Q: Which surface does this minibinder cover on its target, the cobalt transporter ApaG from Thermoprotei?

Target: MRRISSLDKIYHFKTEMEINAYHYTAGPIGTRWLEALKNGELKVAKCNKCGTRFLPPKLYCPKCFSEVSELESISGEGYIDTYSVIYYNDSGERMSEPVIIALIRFEGIYGGIIHRVKTDPKKIRIGMRVKPVFRRDKKGSIDDIEYFQPIE

Starting binder: QDIEVDVELEEEDPDGNVLFKLRIELDGKEYEAEVVINKKRPGQIAPVFLSKDVSVEVYVDDDGDLEFYIYQ

This is the structural model for those sequences.
């Protein structure tokens, strides 16, 4: 196994138990957000004090820390900010199709959504425009969006 | 707990986009992903799902260096 030599840089490693980036926990605003997903609507939180629009919804604005209760709909068209391609499943078996996980951001929105993207791994790029594909049988969870796909 | 990490640069373009291969060995298991992030955008984070139990955040610092935070 080879260490990094091409970047010639020091790597900092930290081990900790953290799963919040992939878990959209219910609270009053989070529950309403998930209910919107159940109706096939993607909403963002909006701070009434400073006007910041953000994802995921949280009780406090990430910019000014005012309490937030407002949600507003967006089109759901976003772009890939970063991504990774995973070739092996939890059992260590190479999958016939790799899984792409991306941080999807939206124009004018602070933050974003981490979700699966379905596209050719050889064609995906940072900045690629994407749209959500909702499941038919929705349950009020983040998985009500099945994946994002390229806009063509 | 011992973690072996190998990061191999695959491609870099003039806009600062970096494609690298990430290999992690933890508890006798190996994990592999390809990651794309822009090292010219400080504060960017790339989430990497290696398995249901292991994830990594790749972070770009102010100097364009990559930092890795491994979660179990």
């Amino acid at each position: 196994m080879r260490r990094i030599s091409s970047l010639d840089k020091i790597y900092h490693f930290k081990t900790e138990m953290e799963i919040n980036a992939y878990h959209y926990t219910a609270g009053p605003i989070g529950t309403r957000w998930l209910e919107a997903l159940k109706n096939g609507e993607l909403k963002v939180a909006k701070c009434n004090k400073c006007g910041t629009r953000f994802l995921p919804p949280k009780l406090y604005c990430p910019k000014c820390f005012s309490e937030v209760s407002e949600l507003e709909s967006i089109s759901g068209e976003g772009y890939i900010d970063t991504y990774s391609v995973i070739y092996y499943n939890d059992s260590g078996e190479r999958m016939s199709e790799p899984v792409i996980i991306a941080l999807i951001r939206f124009e004018g929105i602070y933050g974003g959504i981490i979700h699966r993207v379905k596209t050719d791994p050889k064609k995906i790029r940072i900045g690629m425009r994407v749209k959500p594909v909702f499941r038919r049988d929705k349950k009020g969870s983040i998985d009500d969006i099945e994946y994002f796909q390229p806009i063509e | 707990q011992d973690i072996e990490v190998d990061v191999e640069l695959e491609e870099e373009d003039p806009d600062g986009n970096v494609l690298f291969k990430l290999r992690i060995e933890l508890d006798g298991k190996e994990y592999e992903a390809e990651v794309v992030i822009n090292k010219k955008r400080p504060g960017q984070i790339a989430p990497v799902f290696l398995s249901k139990d292991v994830s990594v955040e790749v972070y770009v610092d102010d100097d364009g260096d990559l930092e890795f935070y491994i979660y179990q």

A: Mainly the strand running from target T82 to V85, the loop beyond it through D90, and a stretch near the N-terminus. Binder strands pair with the target's backbone, while side chains rest on aromatic and aliphatic residues nearby. Every structure and binding outcome here comes from computation rather than experiment.

Q: Would Y69F with Y71F hurt the binder's grip on the target?

A: No, they are predicted to improve it. Both remove a hydroxyl from the binder's last strand. Position 69 loses its contact with target K14, and 71, which grazed E16 and M17, now grazes only E16. The binder shifts, but these contacts don't explain the gain. This candidate becomes the working design.

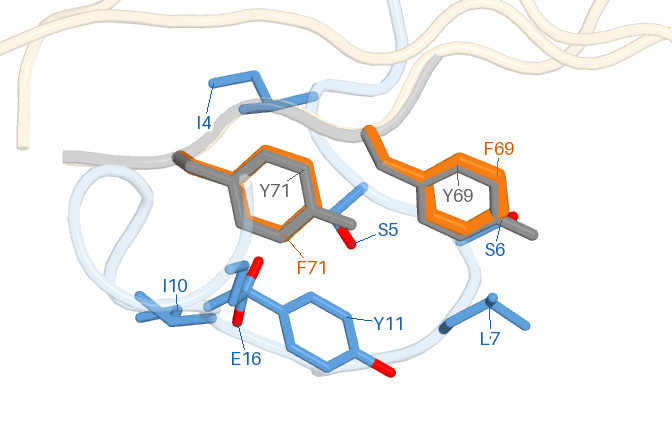
Y69F and Y71F with target residues including I10, Y11 and E16; old side chains are gray, new ones orange and target residues blue. The close-ups each come from a single predicted structure, whose polar contacts are dashed; only those that persist from model to model count as bonds in the text.

Q: Does a candidate with E4F, Q44N, I45T and V48L retain less affinity than the working design?

A: Yes, far less is predicted, and no reliable pose emerges. In the binder's fourth strand, Q44 hydrogen-bonded to target D81, I45 bonded through backbone to T82, and V48 lay against S84; E4 had no stable contact. Disturbing that strand may be responsible, though no substitution is isolated.

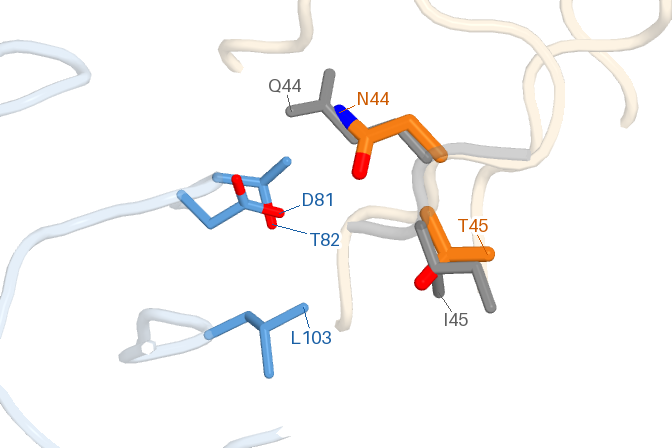
Q44N and I45T overlaid on the earlier pose, with target D81, T82 and L103.

Q: If we make F71N, do we lose affinity?

A: Yes, predicted affinity falls. The ring brushed target E16, and the small polar amide brushes T15 in a shifted pose. Such faint contacts leave the loss unexplained.

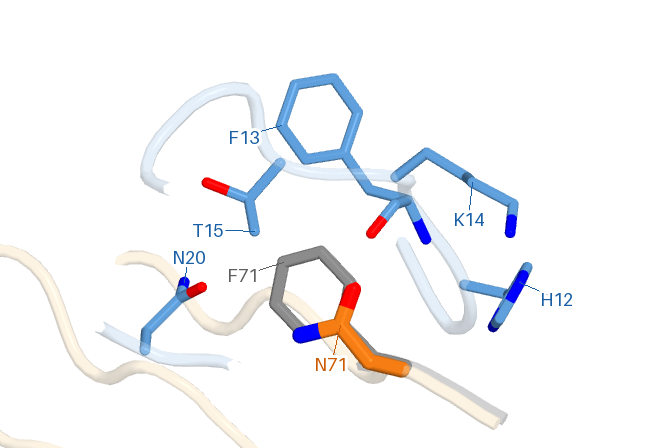
F71N with target H12 through T15 and N20.

Q: I'd welcome your opinion on whether I3P with E34Q pushes affinity up or down.

A: Down, by prediction. In the third strand, binder Q34 keeps glutamate's hydrogen bonds to target V85 and Y87 and adds packing on V85. Position 3 trades a light touch on target M1 for packing on H12. Proline lacks a backbone NH and may disturb the first strand, but the two effects can't be separated.

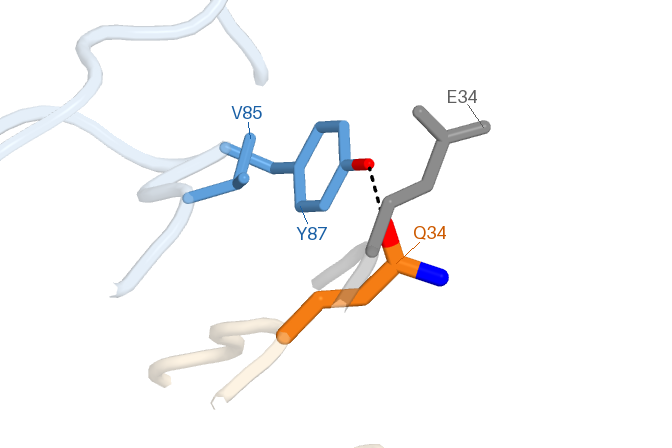
E34Q with target V85 and Y87.

Q: Is V36G something I'd regret ordering, binding-wise?

A: No, predicted binding improves greatly. Valine, in the third strand, packed against target Y83 and I126. Glycine keeps the backbone pairing with Y83, and as the binder shifts, its L19 reaches Y83 and its N17 reaches I126. Removing the side chain probably makes room for the second strand to settle there. V36G joins the working design.

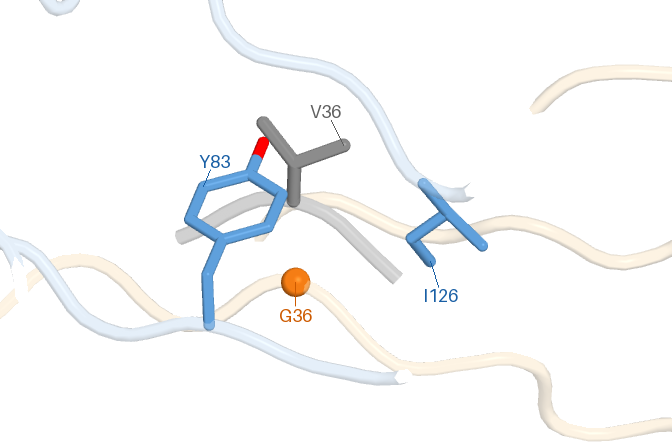
V36G with target Y83 and I126.

Q: Would A46I hurt the grip?

A: Yes, it should weaken binding considerably. Both side chains pack on target T82, but the pose moves and binder Q44 loses its hydrogen bonds to D81. Like charges also approach: binder R41 nears target R105, and binder D53 nears target D90. Branched isoleucine seems too bulky for this fourth-strand site.

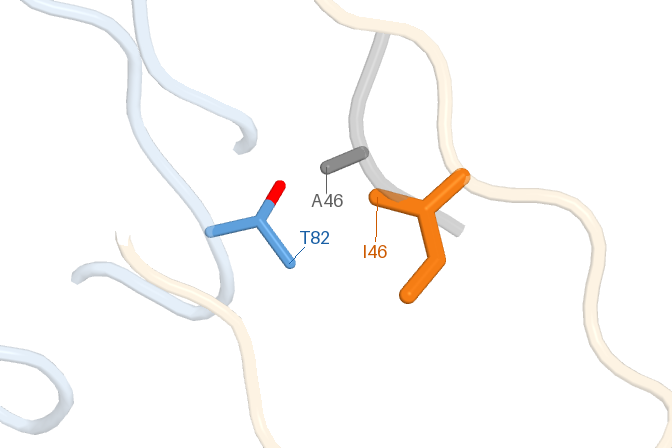
A46I with target T82.

Q: Does V35Y with F68Q retain less affinity?

A: Yes, much less in the model, which finds no trustworthy pose. Binder V35 only skimmed target Y83 and S84, and F68 skimmed S5. Enlarging one hydrophobic strand residue and making another polar might upset the binder's own packing, but that is a guess.

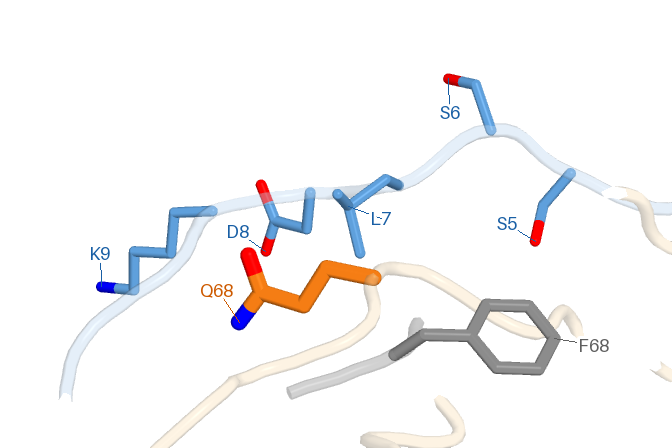
F68Q overlaid on the earlier pose, with target S5 through K9.

Q: If we make E34L, do we lose affinity?

A: No, predicted affinity is about the same. Leucine gives up the hydrogen bond to target Y87 but keeps the backbone pairing with V85 and packs against both. That suggests the bond to Y87 is dispensable. The working design keeps E34.

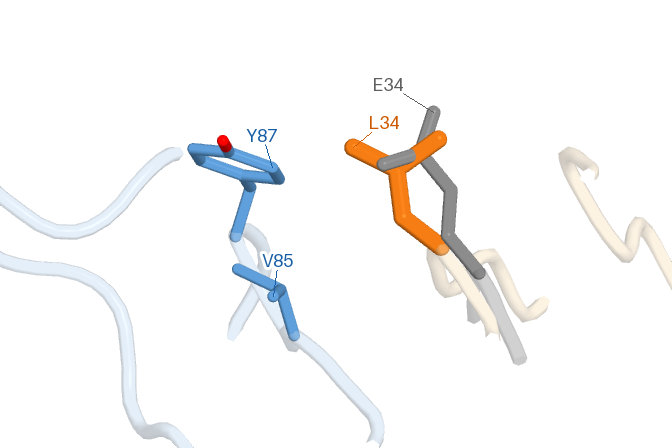
E34L with target V85 and Y87.

Q: Does D6E push affinity up or down?

A: Neither direction, the prediction suggests. Binder D6, in the first strand, formed a salt bridge with target R3, which the longer glutamate loses. Packing appears elsewhere, on target I10, Y11 and H12, and may compensate. D6 stays.

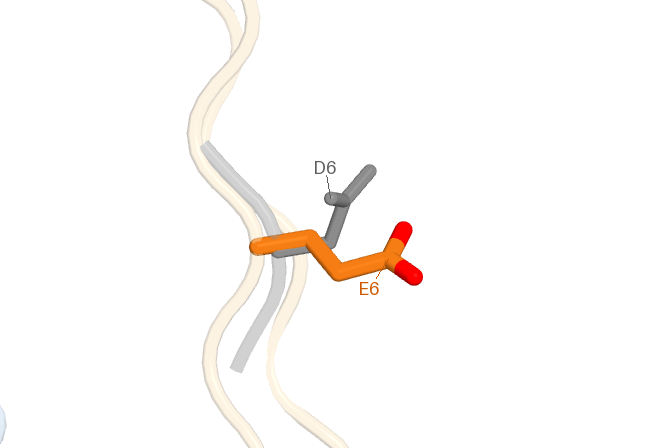
D6E, with no target residue near enough to be drawn.

Q: Would I regret ordering V5I, E10L, K40D and G64M together?

A: No, binding is expected to improve. None of these binder positions touched the target steadily before, and afterward only I5 grazes target I10. The pose shifts, but the contacts neither explain the gain nor single out a substitution. All four enter the working design.

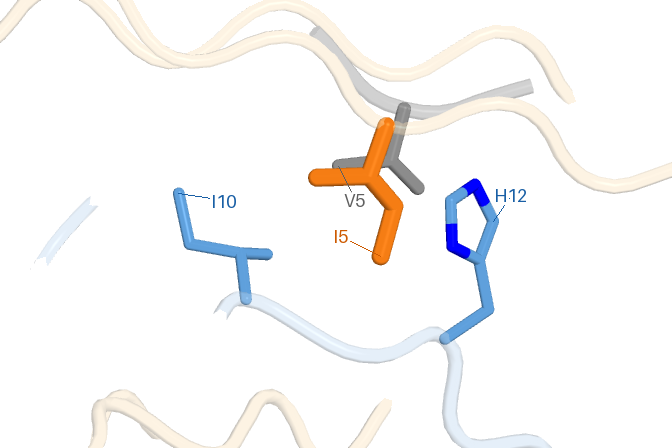
V5I with target I10 and H12.

Q: Would L9E, F20M, K52R and I70W hurt the grip?

A: Yes, they are predicted to weaken it sharply. Binder W70 makes new contacts, packing on target H12 and pairing with the backbone of F13. However, R52 loses the backbone hydrogen bond lysine made to target D90, and binder L19, I37 and Q44 lose contacts along target D81 to Y83. Positions 9 and 20 stay off the interface. The gains seem not to repay the losses.

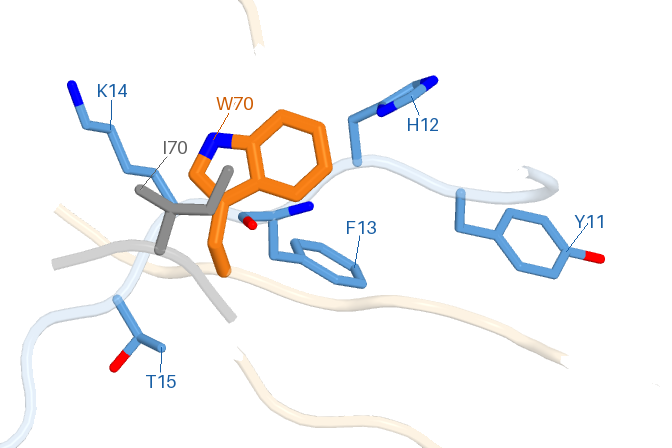
I70W with target Y11 through T15.

Q: Does D61S with F71T retain less affinity?

A: No, it retains about the same in the model. Binder position 61 has no lasting target contact either way. F71 has none in the working design, and T71 only grazes target M17 and E18, so a ring there appears inessential in this setting. Neither is carried forward.

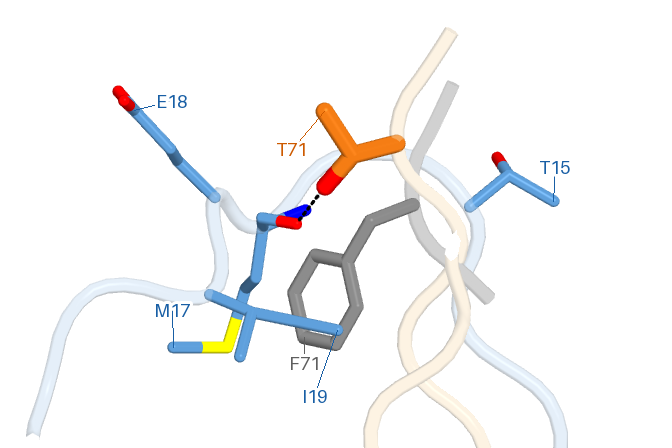
F71T with target T15, M17, E18 and I19.

Q: If we make A46I on the current working design, do we lose affinity?

A: Yes, predicted affinity falls steeply. Isoleucine reaches beyond target T82 to Y83 and A102, and binder R41 gains a salt bridge with D81. Yet Q44 again loses its bond to the backbone of D81. The added bulk probably displaces the fourth strand.

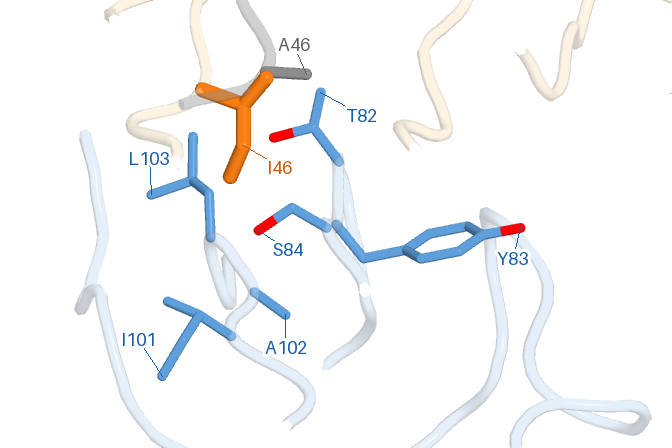
A46I with target residues including T82, Y83 and A102.

Q: What's your opinion of E12D with K52Y: up or down?

A: Far down, by prediction. Binder position 12 stays clear of the target. In the loop, Y52 keeps the backbone bond to target D90 and adds packing on V99, but the binder moves, and Q44 and I45 lose their hydrogen bonds to D81 and T82. Accommodating the ring may cost that anchorage, though E12D could contribute.

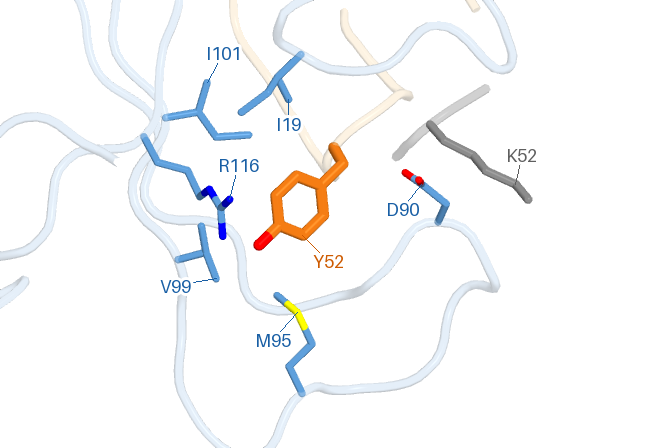
K52Y with target residues including D90, V99 and I101.

Q: Is K39L something I'd regret ordering?

A: Not really; predicted binding is essentially unchanged. This binder loop lysine had no stable contact, whereas leucine rests on target I4. A hydrophobic contact on the target's N-terminal stretch apparently adds little here, and K39 stays.

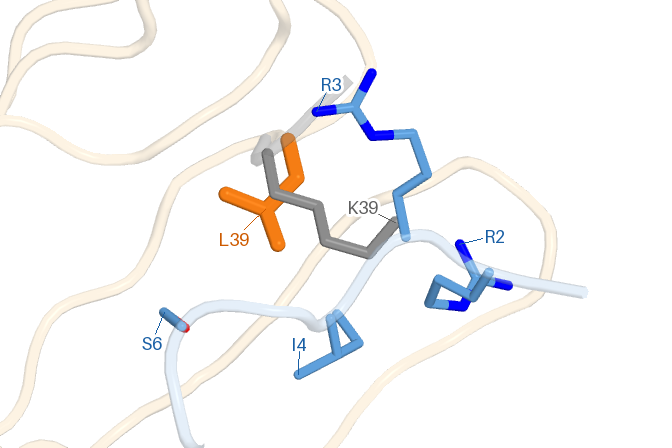
K39L with target R2, R3, I4 and S6.

Q: Would N17I, V18F, E32W and K52H hurt the grip?

A: Yes, the model has binding much weaker. Binder I17 and W32 keep their predecessors' packing on target I126 and Y88, while position 18 moves from grazing I126 to packing on L7. H52 loses the backbone bond to D90, L19 leaves Y83, and Q44 releases D81. The larger side chains may collectively unseat the binder.

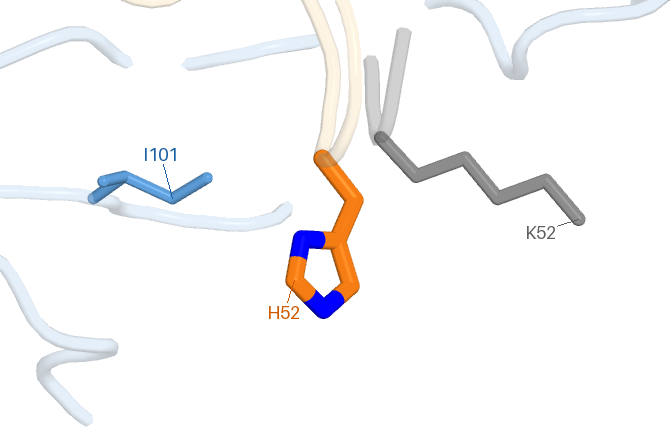
K52H with target I101.

Q: Does E12K with E67K retain less affinity?

A: Yes, far less is predicted. Binder E67 lay against target Y11, and lysine loses that contact; position 12 has no steady contact either way. Binder L19, I37 and Q44 also lose contacts along target D81 to Y83. Reversing both charges may disfavor the pose, but neither can be blamed alone, and both glutamates stay.

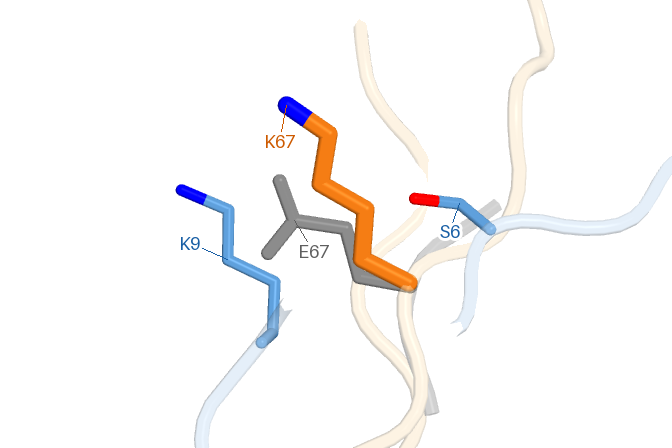
E67K with target S6 and K9.

Q: Which design comes out best overall?

A: The one carrying V5I, E10L, V36G, K40D, G64M, Y69F and Y71F. It is predicted to bind far better than the start, with a confidently modelled interface.

Final binder: QDIEIDVELLEEDPDGNVLFKLRIELDGKEYEAEVGINKDRPGQIAPVFLSKDVSVEVYVDDDMDLEFFIFQ

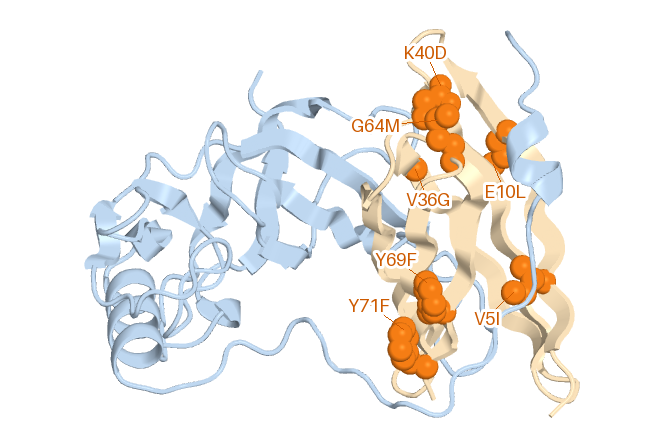
The final complex, with the target pale blue, the binder pale orange and the side chains changed from the start as orange spheres.

Q: So what does this target want from a binder?

A: The predictions favor backbone hydrogen bonds along its exposed strand: binder 34 to target V85, 36 to Y83, 45 to T82 and 47 to S84. They favor glycine at binder 36, with L19 and N17 covering target Y83 and I126, and small alanine at 46. Position 34 accepts glutamate or leucine. Hydrophobic P47 and F49 cover target Y22 and I114, and binder residues 67 to 69 rest on target I10, Y11 and F13.

They also favor keeping binder Q44 bonded to target D81, since its bond to that backbone disappears in many of the weakest candidates. Avoid bulk at 46, and be wary of replacing K52 or putting lysines at 12 and 67, although those substitutions appear only in combinations. Extra contacts don't appear to help when they pull the binder away from target D81 to Y83.